A tyrosine sits on an exposed strand of our target, a DUF2653 domain-containing protein from Paenibacillus, with isoleucines following it along the strand and a helix bearing arginine and lysine nearby. The binder is an antibody Fv, numbered sequentially along each chain. All structures and outcomes here are computed: likely, but untested by experiment.

The target sequence: MRLSEQEIINAICMHLAERKQLQPTQIEVEMMWDEDYGFSAEVHSEGRSYIIIASTIKEAIARYMLTQHNVEVISEQIHLQLNEEIVADIIYN

The starting heavy and light chains: VH: EVKLVESGGDLVKPGGSLKLSCAASGFTISDYYMSWVRQTPDKRLEWVATIYPGSGDTYYPDSVKGRFTISRDNAKNTLYLQIDSLKSEDTAIYFCARSDDYDGMDYWGQGTSVTVSS VL: DIVMTQSPATLSVTPGDRVSLSCRASQTILDQLHWYQQKSHESPRLLIKFVSELESGIPSRFSGSGSGSDFTLSINSVEPEDVGVYYCQNTLFARYTFGGGTKLEIK

The two are predicted to dock like this:
Amino acid sequence: MRLSEQEIINAICMHLAERKQLQPTQIEVEMMWDEDYGFSAEVHSEGRSYIIIASTIKEAIARYMLTQHNVEVISEQIHLQLNEEIVADIIYN
Amino acid sequence: EVKLVESGGDLVKPGGSLKLSCAASGFTISDYYMSWVRQTPDKRLEWVATIYPGSGDTYYPDSVKGRFTISRDNAKNTLYLQIDSLKSEDTAIYFCARSDDYDGMDYWGQGTSVTVSS
Amino acid sequence: DIVMTQSPATLSVTPGDRVSLSCRASQTILDQLHWYQQKSHESPRLLIKFVSELESGIPSRFSGSGSGSDFTLSINSVEPEDVGVYYCQNTLFARYTFGGGTKLEIK
């Protein structure tokens, strides 16, 4: 199964909104990749900006898979890829 | 209510190994970023390891990579730091610290002292 | 690694003085700058997160400002209990680096 960049952004917004007691629409996310730091996302929320790293992105994706697809996944099954856009491949087995 | 208690600091010889513990209470350690930060005799603070919430991914600065291993036992709510190939520059007070997302480290333990000496 | 440079190294003041402590990052760190106070024989204590957000229980005489790579901790009216070392911390990409500290003393 593959999540598009927009689906990953939605997962991040939902995850952070739940943790911060915000609405997902109050959170802006830009996905990034860097040779030194790998996959990450810049977040703008509550008048502050910060960067979340791959571990947090995968946590958000795992929660999204459970809540939207009723599937439990672990970090090792989630593979971020840089193609035309950033995507997440969920690999079973 | 949140409490962190480090233990296991000792006087050790160069080349030796040591395992530090941090007992946590008042919260579940797997829900938070858990870090080890050391304070050297000159009072400088240096981050040396982090274990991430959920997945348990681990990260280290280059200065200690390959020698330091952070781990946790969720059943005991306890954080560990394994230090191998000890060097004199590893002499420090070692603190465990908690952070929520990227909010800085809001709780610290009292520290445990490691001295590396011949 | 991102280098955090604090100045001055030591600041000797009289109670009631307004003081400012400087912290500079070697590159932009967005708003991921936090301040700690460490009193003698104690662990560090989080004072301010995300540049300017005062942690619960911290006196309102403390404030933070700055952006990008230049940050300031201000104490509006220093009290004797504020003696200690103040550290800034970068958390960009969850790779934490601390400044060298500023020691605050009372004359």

The light chain meets the target's strand from R48 to I53, while heavy CDR-H3 reaches toward its R19 and K20. Each variant is compared with the template, the best design so far, which begins as this starting antibody.

Is predicted binding enhanced by light Q32V? No, it is diminished. In CDR-L1, Q32 rests against target Y50 and hydrogen-bonds to the backbone of target I51. Valine still touches Y50 but has no polar group for that bond, which probably explains the loss. Light F93 also slips off target I53.

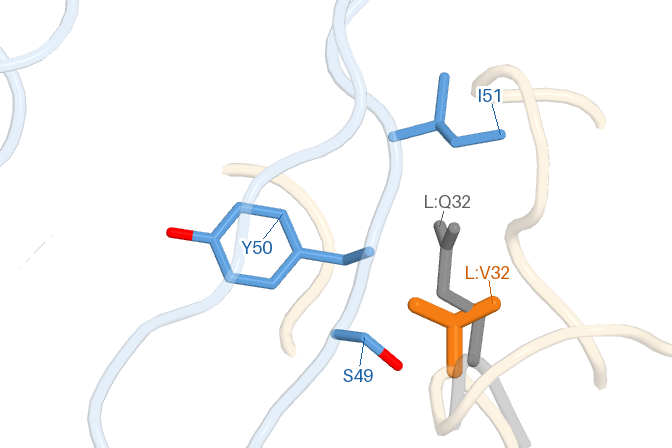
Light Q32V beside target S49, Y50 and I51, with the old side chain gray, the new one orange and the target's residues blue. These views use one predicted model apiece and draw its polar contacts as dashes; the description keeps to bonds found in a majority of the models.

Would the light F93N variant outcompete the template? No, it is predicted to lose badly. This CDR-L3 phenylalanine lies across target Y37, S40, I51 and I53, a largely hydrophobic patch. With asparagine no reliable binding arrangement emerges, suggesting that a small polar amide cannot replace the ring.

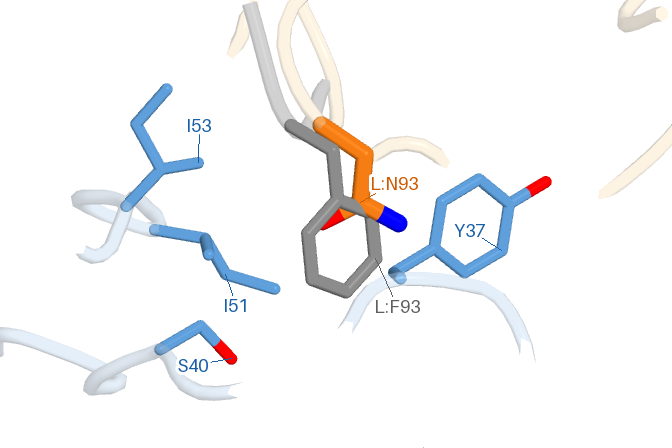
Light F93N with target Y37, S40, I51 and I53.

Hypothetically, would light F93V make this binder worse or better? Much worse, the model says. Valine still reaches target Y37, I51 and I53, but not S40, and light D31 loses its backbone-to-backbone hydrogen bond with target S49. Being hydrophobic is apparently not enough; the patch seems to need the ring's breadth.

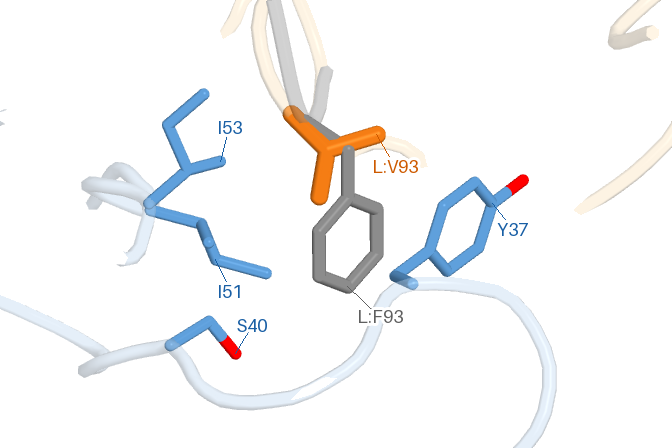
Light F93V with target Y37, S40, I51 and I53.

If heavy D57L were the only difference from the template, would binding remain the same? No, we expect it to decrease. In CDR-H2, D57 sits against target S55, whereas leucine finds no lasting contact. A serine hydroxyl may simply suit a polar neighbor better.

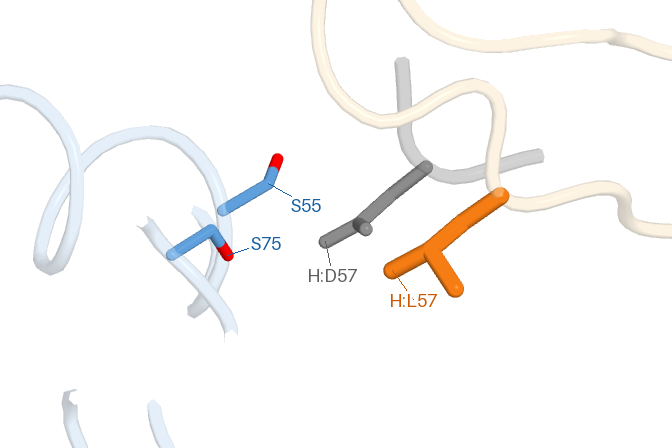
Heavy D57L near target S55 and S75.

Can you tell me, please, whether heavy D57A loses or gains affinity? It is predicted to lose affinity. Alanine also gives up target S55, and the salt bridge from heavy D103 to target K20 disappears. Since a small replacement fares poorly too, the missing aspartate is a likelier cause than leucine's bulk.

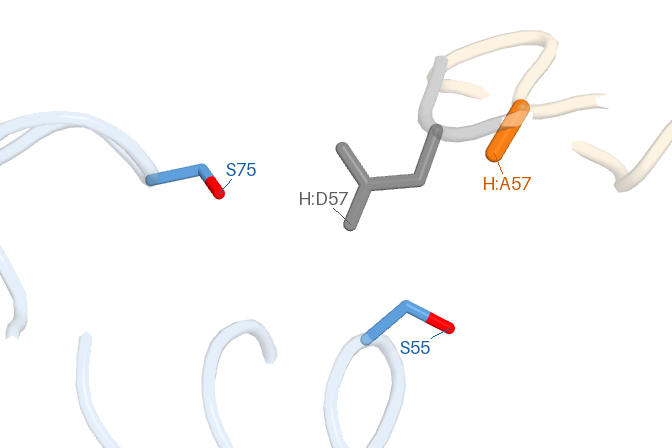
Heavy D57A near target S55 and S75.

Does heavy D101K enhance modelled binding? No, it greatly diminishes it. D101, in CDR-H3, forms salt bridges with target R19 and K20. Lysine puts a positive charge beside these positive residues, and the model cannot settle on a placement for the antibody. Repulsion is the natural inference.

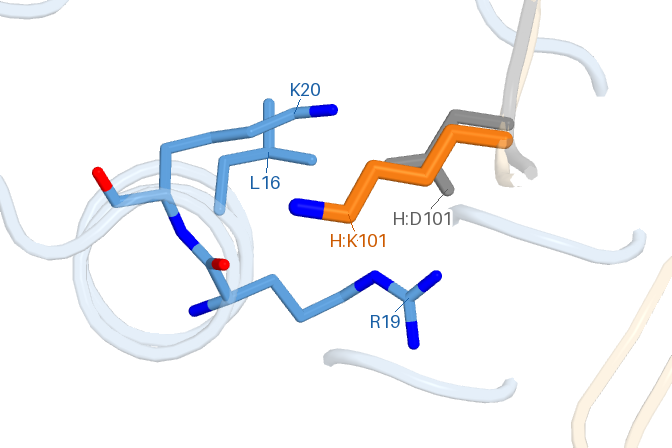
Heavy D101K, laid onto the earlier design's pose, with target L16, R19 and K20.

Would light E53V outcompete the template? Plausibly not; the predictions are about evenly matched. In CDR-L2, E53 forms a salt bridge with target R48, which valine only grazes. Heavy D103 loses its bridge to R48 as well, so pairing with this arginine seems to add little overall.

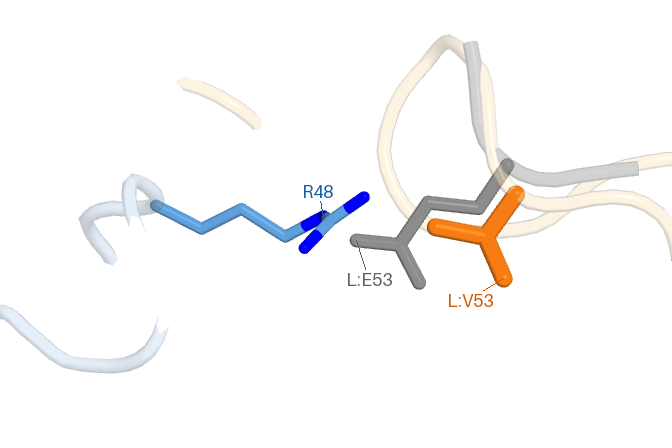
Light E53V beside target R48.

Suppose we make heavy D101E: is the binder worse or better? Better, by prediction, and this variant becomes the template. Glutamate trades the salt bridges to target R19 and K20 for contact with target I52 and hydrogen bonds to T56 and the I53 backbone. Heavy Y102 gives up those same hydrogen bonds and leans on target K20, while heavy D57 leaves target S55. The longer reach may let the loop settle differently while staying negative.

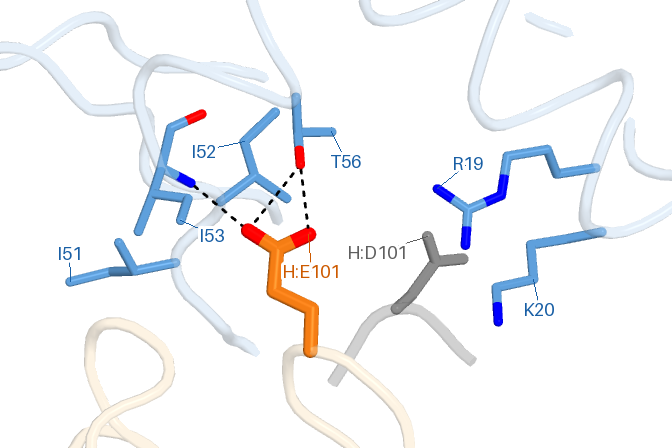
Heavy D101E with target R19, K20, I51, I52, I53 and T56.

With heavy Y59H as the only difference from this template, would binding remain the same? Yes, roughly the same in the model. Histidine preserves this CDR-H2 tyrosine's contact with target I53 and adds a hydrogen bond to target S55. Either ring appears adequate, and we keep tyrosine.

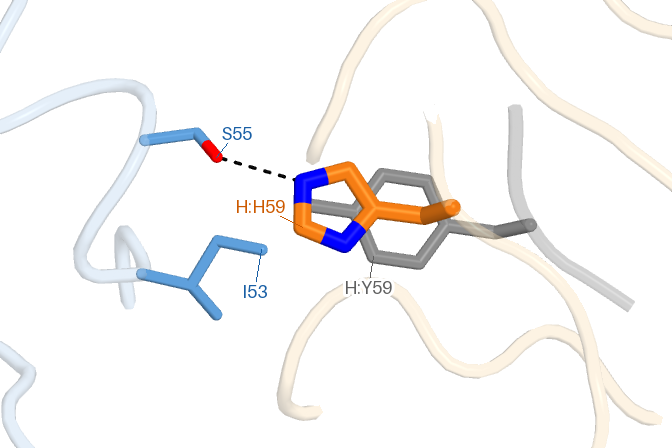
Heavy Y59H with target I53 and S55.

Could you tell me whether heavy Y33L loses or gains affinity? It gains predicted affinity, and we carry it forward. This CDR-H1 tyrosine initially hydrogen-bonded to target T56, but in the template it only brushes T56 and R19. Leucine has no persistent target contact, yet heavy D57 returns to target S55 and heavy Y59 hydrogen-bonds to it. The benefit may be indirect, with a smaller side chain letting CDR-H2 settle.

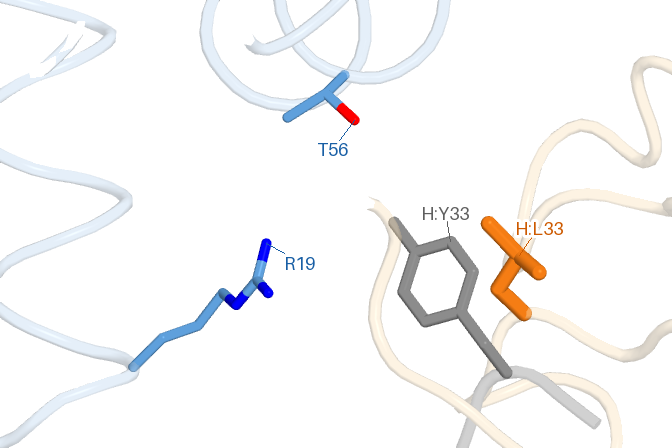
Heavy Y33L near target R19 and T56.

Is binding enhanced by heavy Y102P? No, it is predicted to be essentially unaltered, so the template stands. In CDR-H3, Y102 lies against target Y50 and I52; proline retains only Y50. Heavy E101 loses its bond to the target I53 backbone, but its own backbone now hydrogen-bonds to target R19 and K20. These changes may roughly cancel.

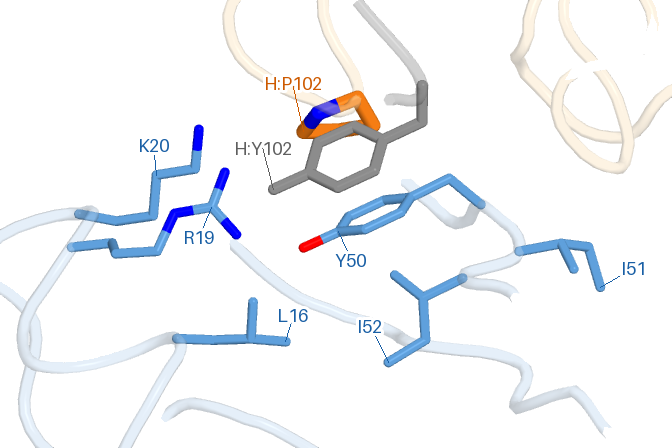
Heavy Y102P with target L16, R19, K20, Y50, I51 and I52.

Would light L92G outcompete the template? No, in the model it loses by a wide margin. This CDR-L3 leucine presses on target I51, and glycine has no side chain to do so. Heavy E101 also abandons target I52, I53 and T56 for a salt bridge with R19. Lost hydrophobic contact and a floppier loop could both contribute.

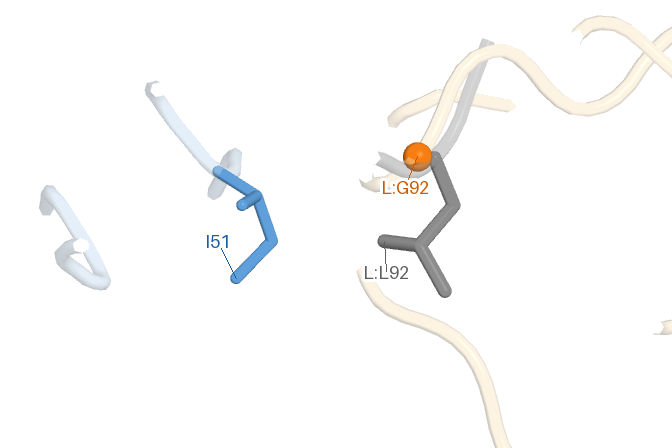
Light L92G beside target I51.

Hypothetically, would light L30W leave us worse off or better? Worse, according to the prediction. In CDR-L1, L30 nestles against target E42, S49, Y50 and I51. Tryptophan adds a hydrogen bond to E42 but loses Y50, so perhaps the large ring fits less snugly than leucine.

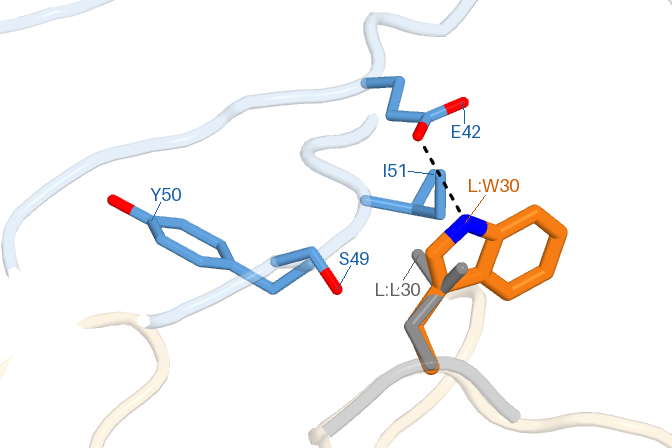
Light L30W with target E42, S49, Y50 and I51.

If heavy Y52F were the only change, would binding stay the same? No, it is computed to increase, giving us a new template. Without the hydroxyl, this CDR-H2 ring still lies against target I53 and S55. Elsewhere, the heavy D31 backbone gains a hydrogen bond to target R19, and heavy E101 leaves target I52, I53 and T56 to rest on R19 and hydrogen-bond to H15. The ring's own contacts do not explain the gain; the rearrangement might.

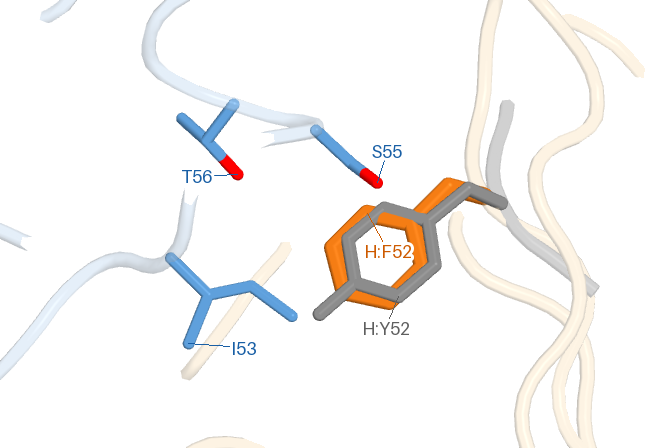
Heavy Y52F with target I53, S55 and T56.

Would you kindly tell me whether light S52N loses or gains affinity? Neither is predicted, and serine stays. Neither side chain holds a contact with the target from this CDR-L2 position, and light E53's lost packing against target R48 seems to matter little.

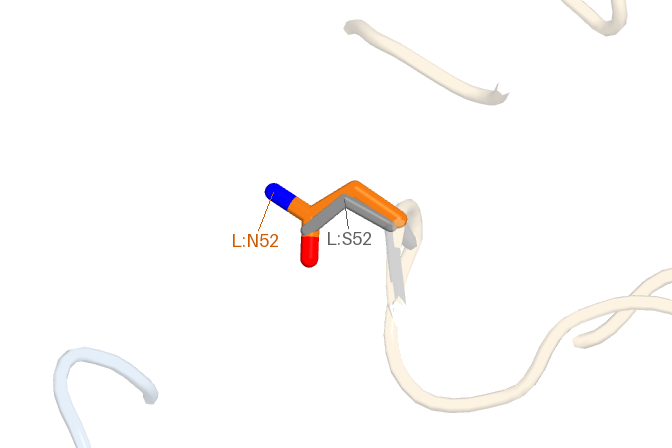
Light S52N, with no target residue close enough to be drawn.

The best design overall carries heavy Y33L, Y52F and D101E. It is predicted to bind far better than the start, with a confidently modelled interface.

Its sequences: VH: EVKLVESGGDLVKPGGSLKLSCAASGFTISDYLMSWVRQTPDKRLEWVATIFPGSGDTYYPDSVKGRFTISRDNAKNTLYLQIDSLKSEDTAIYFCARSDEYDGMDYWGQGTSVTVSS VL: DIVMTQSPATLSVTPGDRVSLSCRASQTILDQLHWYQQKSHESPRLLIKFVSELESGIPSRFSGSGSGSDFTLSINSVEPEDVGVYYCQNTLFARYTFGGGTKLEIK

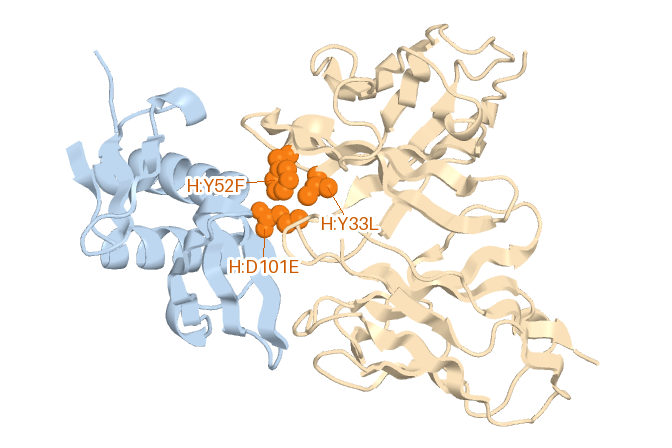
The whole final complex, with the target pale blue, the binder pale orange and the side chains that differ from the start as orange spheres.

So what does this target want? The predictions favor hydrophobic cover around its Y37, I51 and I53, supplied by a broad ring at light 93 and leucines at light 92 and 30. They also favor hydrogen bonds to the strand's backbone, from light D31 to target S49 and light Q32 to target I51.

Facing target R19 and K20, they favor an acidic CDR-H3, where heavy D100, E101 and D103 all form salt bridges in the final model, with glutamate preferred at 101. Around target I53 and S55, they favor phenylalanine at heavy 52, aspartate at heavy 57 and tyrosine or histidine at heavy 59, supported by leucine at heavy 33. Light 52, light 53 and heavy 102 tolerate the replacements tried.

The predictions argue against lysine at heavy 101, shrinking light 92 or 93, tryptophan at light 30, and nonpolar replacements at light 32 or heavy 57.